Researcher: The binder covers a surface of helices, loops and strands on a TonB C-terminal domain-containing protein from Pedobacter.

The target sequence is: MKLLLTLLCTVICLTGLAQEKPQSDTTVYEFTVVQVMPKFKGGMKKFYEAVNANLQYPKGAKEAGIKGRVFLSFIVELDGRISNIKVDRKLGHGCDEAAIAAVQKTSFTEPAYYKDKPVRMLLNMPVGFGI

The starting antibody Fv is: VH: QVQLQQSGPELEKPGASVKISCKASGYDYSYFAMNWVKQSHGKSLEWIGLISDFFGRTSYNQKFRGKATLTVDKSSSTAYMDLLSLTSEDSAVYFCARMDFEYMVPYYWGSGTPVTVSS VL: DIELTQSPAIMSASPGEKVTMTCSASSSVRFTHWYQQKSGTSPKRWIYDVEIPVSGVPGRFSGSGSGNSYSLTISSVEAEDDATYYCQQNYKSTRTFGSGTKVEIK

Modeller: All structures and outcomes here are model predictions, so experiments might show something different. Numbering is sequential along each chain, and residues without a heavy-chain or light-chain label are the target's.

Researcher: What does heavy-chain Ser30→Pro/Glu102→Asp do?

Modeller: Predicted binding is stronger, making this the current lead. Heavy-chain Pro30 reaches Pro126, where serine had no steady contact. The glutamate only grazed Gly43, while the shorter aspartate rests against it and hydrogen-bonds to the Met44 backbone. The pose also shifts, so neither mutation can take sole credit.

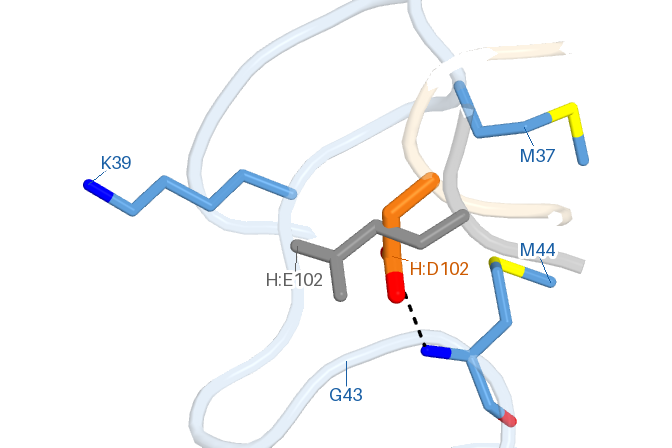
Heavy-chain Glu102→Asp near Gly43 and Met44, with the old side chain gray, the new one orange and target residues blue. Throughout, dashed lines are the polar contacts of just the one model drawn; the text goes by what most predictions agree on, which may be fewer bonds.

Researcher: And light-chain Lys92→Asp?

Modeller: The modelled interface improves, and the mutation stays. Both side chains only brush Tyr114 and Lys115, so contacts don't explain it. A negative charge plausibly suits the neighbourhood of Lys115 better than a positive one.

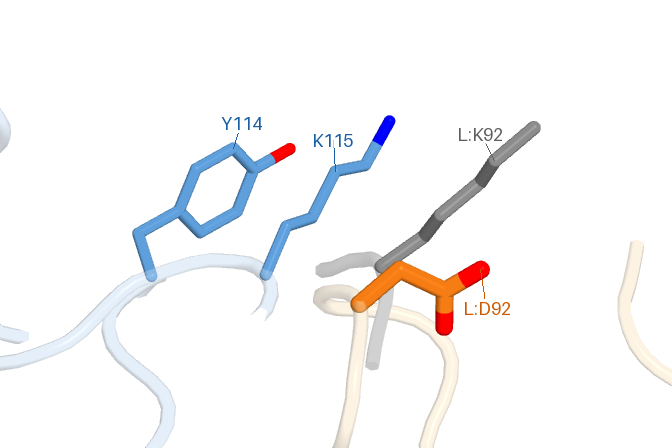
Light-chain Lys92→Asp beside Tyr114 and Lys115.

Researcher: What about heavy-chain Ser52→Ala/Met104→Gln with light-chain Ser93→Gly?

Modeller: These join the lead, with stronger predicted binding. Heavy-chain Gln104 trades methionine's contact with Phe31 for the whole stretch from Val34 to Met37, which may suit a long polar side chain. The other two positions keep their previous contacts.

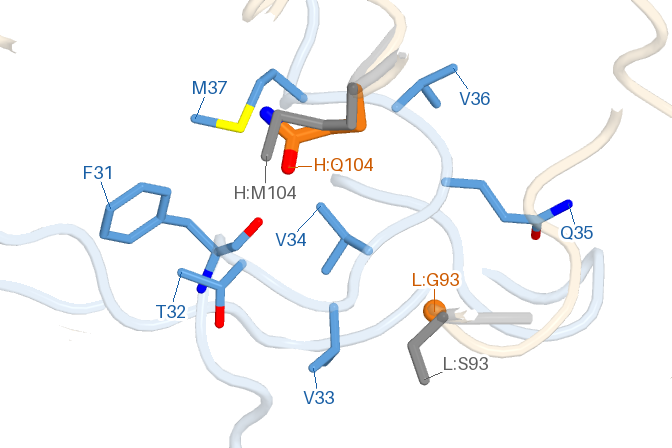
Heavy-chain Met104→Gln and light-chain Ser93→Gly along Phe31 to Met37.

Researcher: How does heavy-chain Phe55→Asn fare?

Modeller: Predicted binding is weaker, so the lead stands. The ring lay against Phe71 and Asn124, whereas asparagine merely skims Glu30. Neighbouring heavy-chain Phe54 also loses Arg69 and Pro126. This strand surface seems to prefer nonpolar cover.

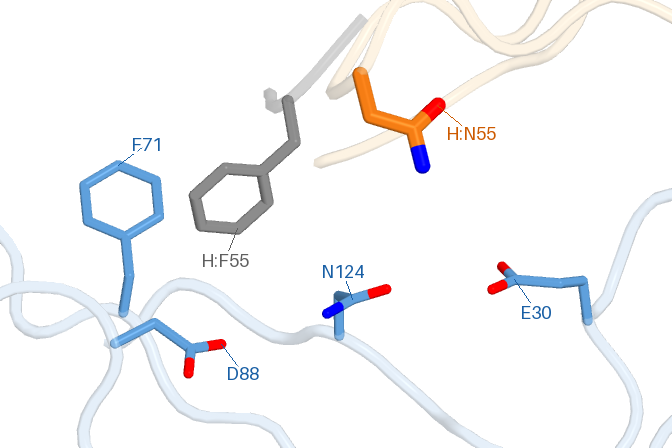
Heavy-chain Phe55→Asn with Glu30, Phe71 and Asn124.

Researcher: What happens with heavy-chain Pro30→Ser/Gln104→Glu and light-chain Arg30→Lys?

Modeller: The modelled interface deteriorates sharply, and the set is dropped. The old residues touched Pro126, Val34 through Met37, and Asp116, respectively. The variant has no reliable placement, so its contacts can't be read, though a charge against that largely nonpolar stretch could be costly.

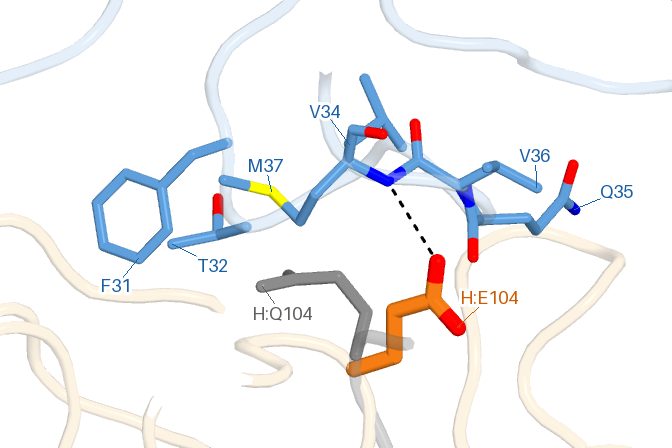
Heavy-chain Gln104→Glu beside Val34, Gln35, Val36 and Met37.

Researcher: And heavy-chain Leu50→Tyr/Phe101→Pro with light-chain Tyr91→Leu?

Modeller: Predicted binding is much weaker, and none is kept. Heavy-chain Tyr50 adds hydrogen bonding to Thr32, but heavy-chain Pro101 gives up the ring's packing against Phe31 and Met44. Light-chain Leu91 bonds to Gln35 but loses the backbone bond with Lys115. The lost aromatic packing may outweigh the new bonds.

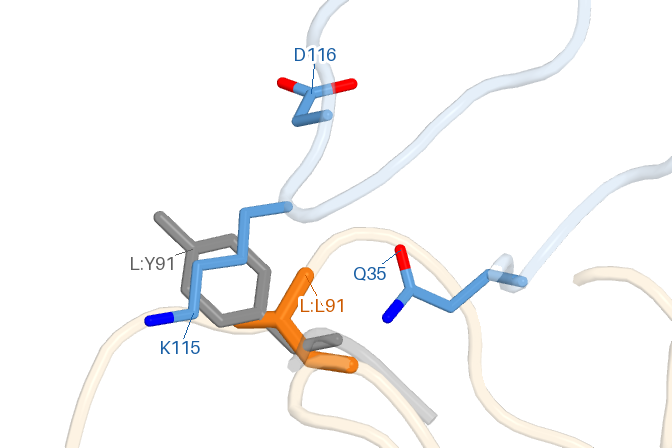
Light-chain Tyr91→Leu among Gln35, Lys115 and Asp116.

Researcher: What of heavy-chain Phe55→Ile with light-chain Phe31→Asp/Asn90→Tyr?

Modeller: The lead is unchanged, as the modelled interface deteriorates greatly. Heavy-chain Ile55 swaps Phe71 for Phe31, and light-chain Tyr90 extends to Val33 and Val34. However, light-chain Asp31 hardly reaches Val36, where the ring covered Gln35, Val36 and Tyr113. A small charged group probably replaces that cover poorly.

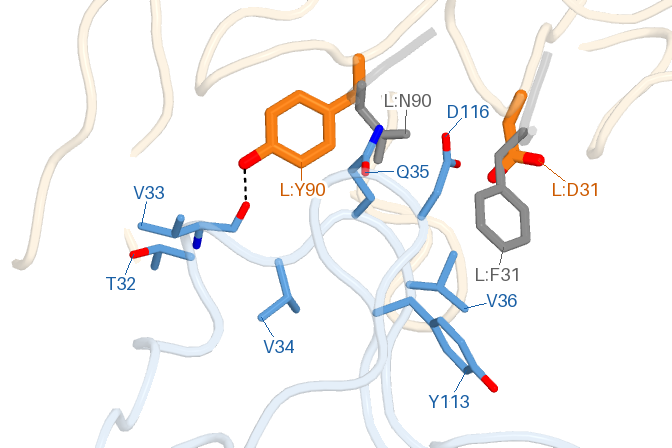
Light-chain Asn90→Tyr/Phe31→Asp near Val33, Gln35, Val36 and Tyr113.

Researcher: What does light-chain Val29→Glu do alone?

Modeller: It makes predicted binding far weaker and is discarded. Valine grazed Asp116, and glutamate only skims Gln35, Lys115 and Asp116. Repulsion from Asp116 may unsettle the fit, as heavy-chain Gln104 also loses Gln35 and Val36.

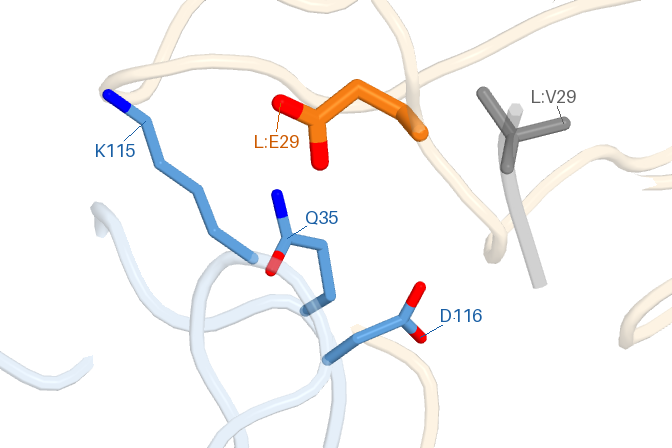
Light-chain Val29→Glu near Gln35, Lys115 and Asp116.

Researcher: And heavy-chain Leu50→Ala/Phe54→Val/Phe55→Arg?

Modeller: The modelled interface deteriorates markedly, so the lead holds. Heavy-chain Ala50 loses Thr32, heavy-chain Val54 keeps Phe71 but not Arg69 or Pro126, and heavy-chain Arg55 scarcely meets Asp88 and Asn124. Together they appear to strip too much nonpolar packing from this loop.

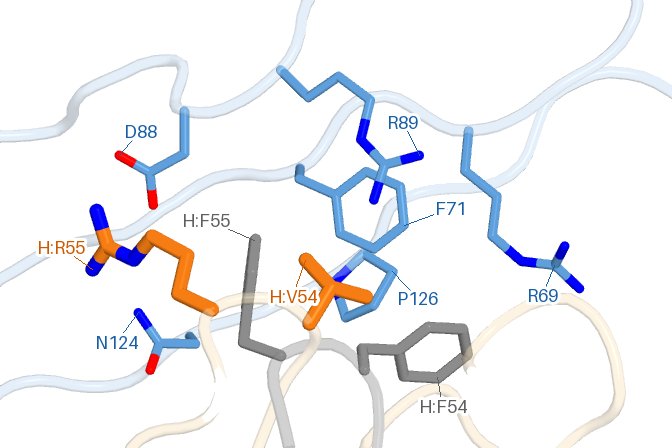
Heavy-chain Phe54→Val/Phe55→Arg near Arg69, Phe71, Asn124 and Pro126.

Researcher: How about heavy-chain Phe55→His/Gln104→Trp with light-chain Asn90→Ser?

Modeller: Predicted binding is much weaker, and these are set aside. The old residues met Phe71 and Asn124, Val34 through Met37, and Gln35, respectively. Tryptophan might be too bulky for glutamine's place, but without a dependable pose that is a guess.

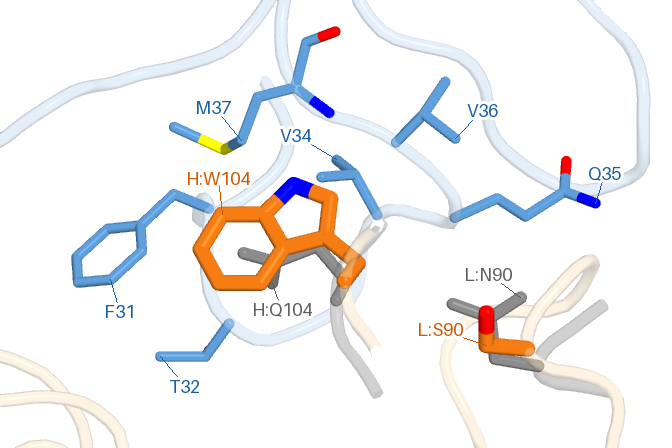
Heavy-chain Gln104→Trp and light-chain Asn90→Ser near Val34 to Met37, laid onto the earlier design's pose.

Researcher: What comes of heavy-chain Tyr31→Phe/Arg57→Lys with light-chain Val29→Ser?

Modeller: The modelled interface improves, giving a new lead. Heavy-chain Phe31 keeps Tyr48 and adds Met44. Heavy-chain Lys57 exchanges a hydrogen bond to Asn124 for a salt bridge with Glu30 and contact with Phe31. Light-chain Ser29 hydrogen-bonds to Gln35 and Asp116, so a small neutral hydroxyl seems to fit where glutamate did not.

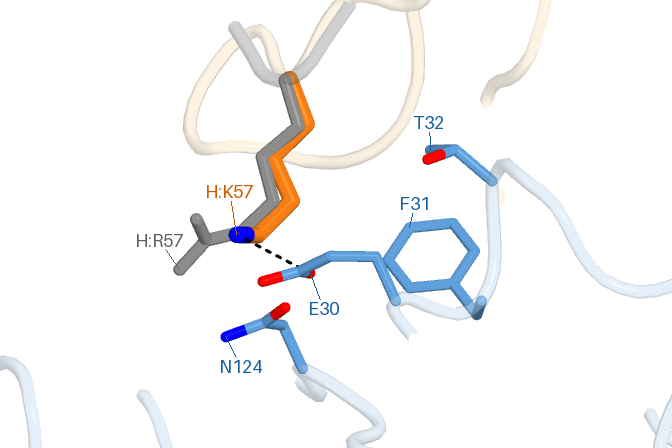
Heavy-chain Arg57→Lys with Glu30, Phe31 and Asn124.

Researcher: And heavy-chain Leu50→Ile with light-chain Phe31→Ser/Tyr91→Pro?

Modeller: Predicted binding is weaker, so they aren't adopted. Heavy-chain Ile50 still meets Thr32. Light-chain Pro91 keeps the backbone bond with Lys115 but not the packing, and light-chain Ser31 abandons nearly all the ring's contacts with Gln35, Val36, Tyr113 and Asp116. Losing these rings is the likely cost.

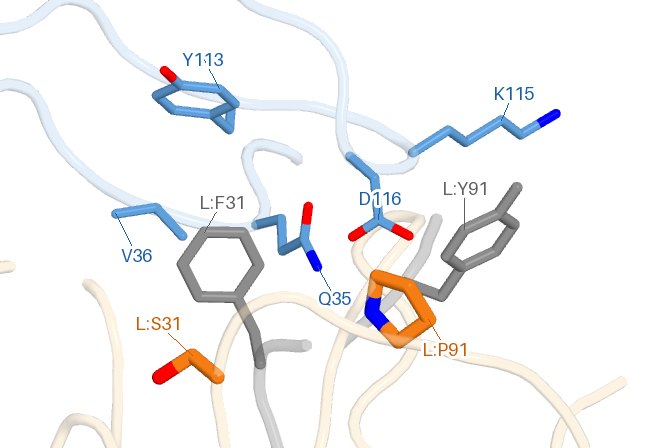
Light-chain Tyr91→Pro/Phe31→Ser near Val36, Tyr113 and Lys115.

Researcher: What does heavy-chain Phe31→Gly/Asp102→Glu do?

Modeller: The modelled interface deteriorates severely, and the lead remains. Glycine loses Met44 and barely reaches Tyr48. Glutamate retains the backbone bond with Met37 but loses Gly43 and Met44. Both changes loosen contact around that helix, and aspartate's shorter reach may suit its start.

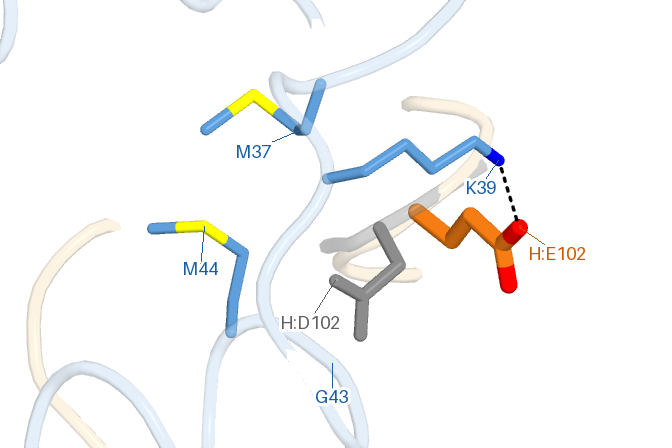
Heavy-chain Asp102→Glu beside Met37, Gly43 and Met44.

Researcher: And heavy-chain Pro30→Ser/Ser59→Ala?

Modeller: Predicted binding is essentially unchanged, and the lead stays as it is. Heavy-chain Ser30 loses Pro126 and only brushes Tyr48, while heavy-chain position 59 remains marginal near Thr32. The proline's packing therefore seems dispensable here.

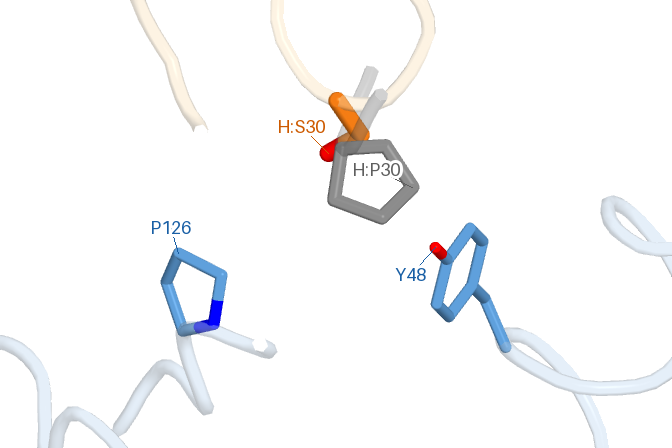
Heavy-chain Pro30→Ser with Tyr48 and Pro126.

Researcher: What about heavy-chain Ala33→Phe/Met34→Leu/Phe55→Val?

Modeller: Predicted binding is stronger, and all three carry forward. Heavy-chain Phe33 reaches Phe31, where alanine had no steady contact in the previous lead. Heavy-chain Val55 keeps Asn124 and trades Phe71 for Phe31, which heavy-chain Phe54 now meets too. Heavy-chain position 34 stays off the interface. Nonpolar groups gathering around the target's ring may explain the gain.

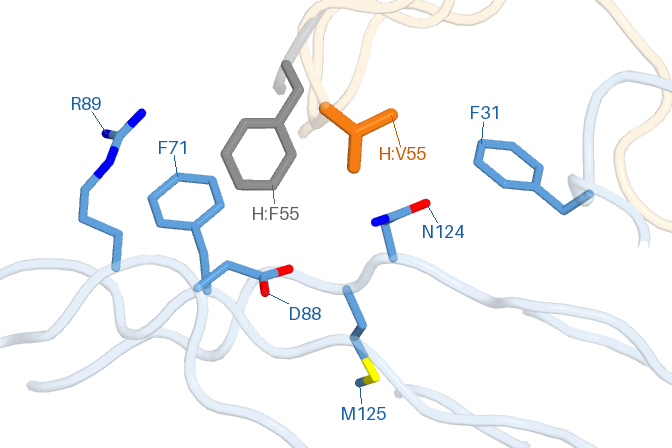
Heavy-chain Phe55→Val with Phe31, Phe71 and Asn124.

Researcher: And heavy-chain Leu50→Val with light-chain Gly93→Lys?

Modeller: The modelled interface deteriorates substantially, so neither stays. The shorter valine loses Thr32. Lysine presses on Val33, which glycine only grazed, and may crowd its own loop, since light-chain Asn90 and light-chain Tyr91 lose their bonds to the Val34 and Lys115 backbones.

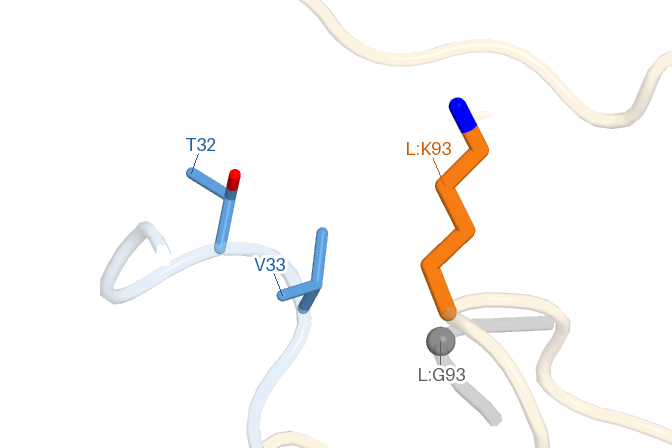
Light-chain Gly93→Lys beside Thr32 and Val33.

Researcher: Which design is best overall?

Modeller: It is the lead from the heavy-chain Ala33→Phe/Met34→Leu/Phe55→Val trial, with a confidently modelled interface and far stronger predicted binding than the start.

Its sequence is: VH: QVQLQQSGPELEKPGASVKISCKASGYDYPFFFLNWVKQSHGKSLEWIGLIADFVGKTSYNQKFRGKATLTVDKSSSTAYMDLLSLTSEDSAVYFCARMDFDYQVPYYWGSGTPVTVSS VL: DIELTQSPAIMSASPGEKVTMTCSASSSSRFTHWYQQKSGTSPKRWIYDVEIPVSGVPGRFSGSGSGNSYSLTISSVEAEDDATYYCQQNYDGTRTFGSGTKVEIK

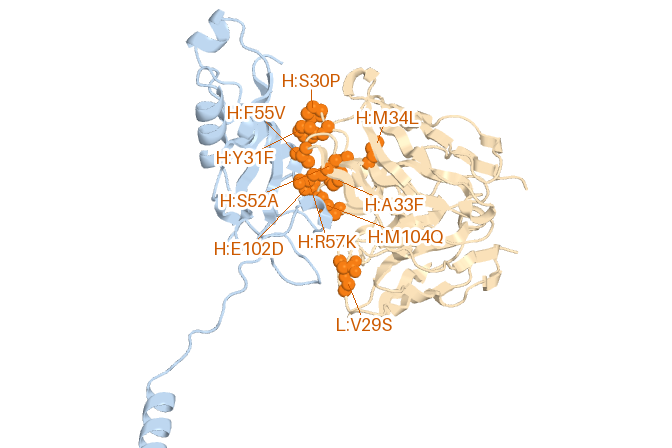
The final complex, with the target pale blue, the binder pale orange and side chains that differ from the start as orange spheres.

Researcher: So what does this target want from a binder?

Modeller: The predictions favor nonpolar packing around Phe31, Met44, Tyr48 and Pro126, supplied by phenylalanines at heavy-chain 31, 33, 54 and 101 and valine at heavy-chain 55. Heavy-chain Leu50 covers Thr32, and rings at light-chain 31 and 91 cover Val36, Tyr113 and Lys115.

Among polar groups, they favor heavy-chain Asp102 at the Met44 backbone, heavy-chain Gln104 along Val34 to Met37, heavy-chain Lys57 opposite Glu30, light-chain Ser29 at Gln35 and Asp116, and light-chain Asp92 near Lys115.

They most clearly disfavor glutamate at light-chain 29 and asparagine at heavy-chain 55. Less certainly, because those mutations came in groups, they argue against removing the rings at heavy-chain 31, 54 and 101 or light-chain 31 and 91, shortening heavy-chain Leu50, or adding charge or bulk at heavy-chain 104 or light-chain 93.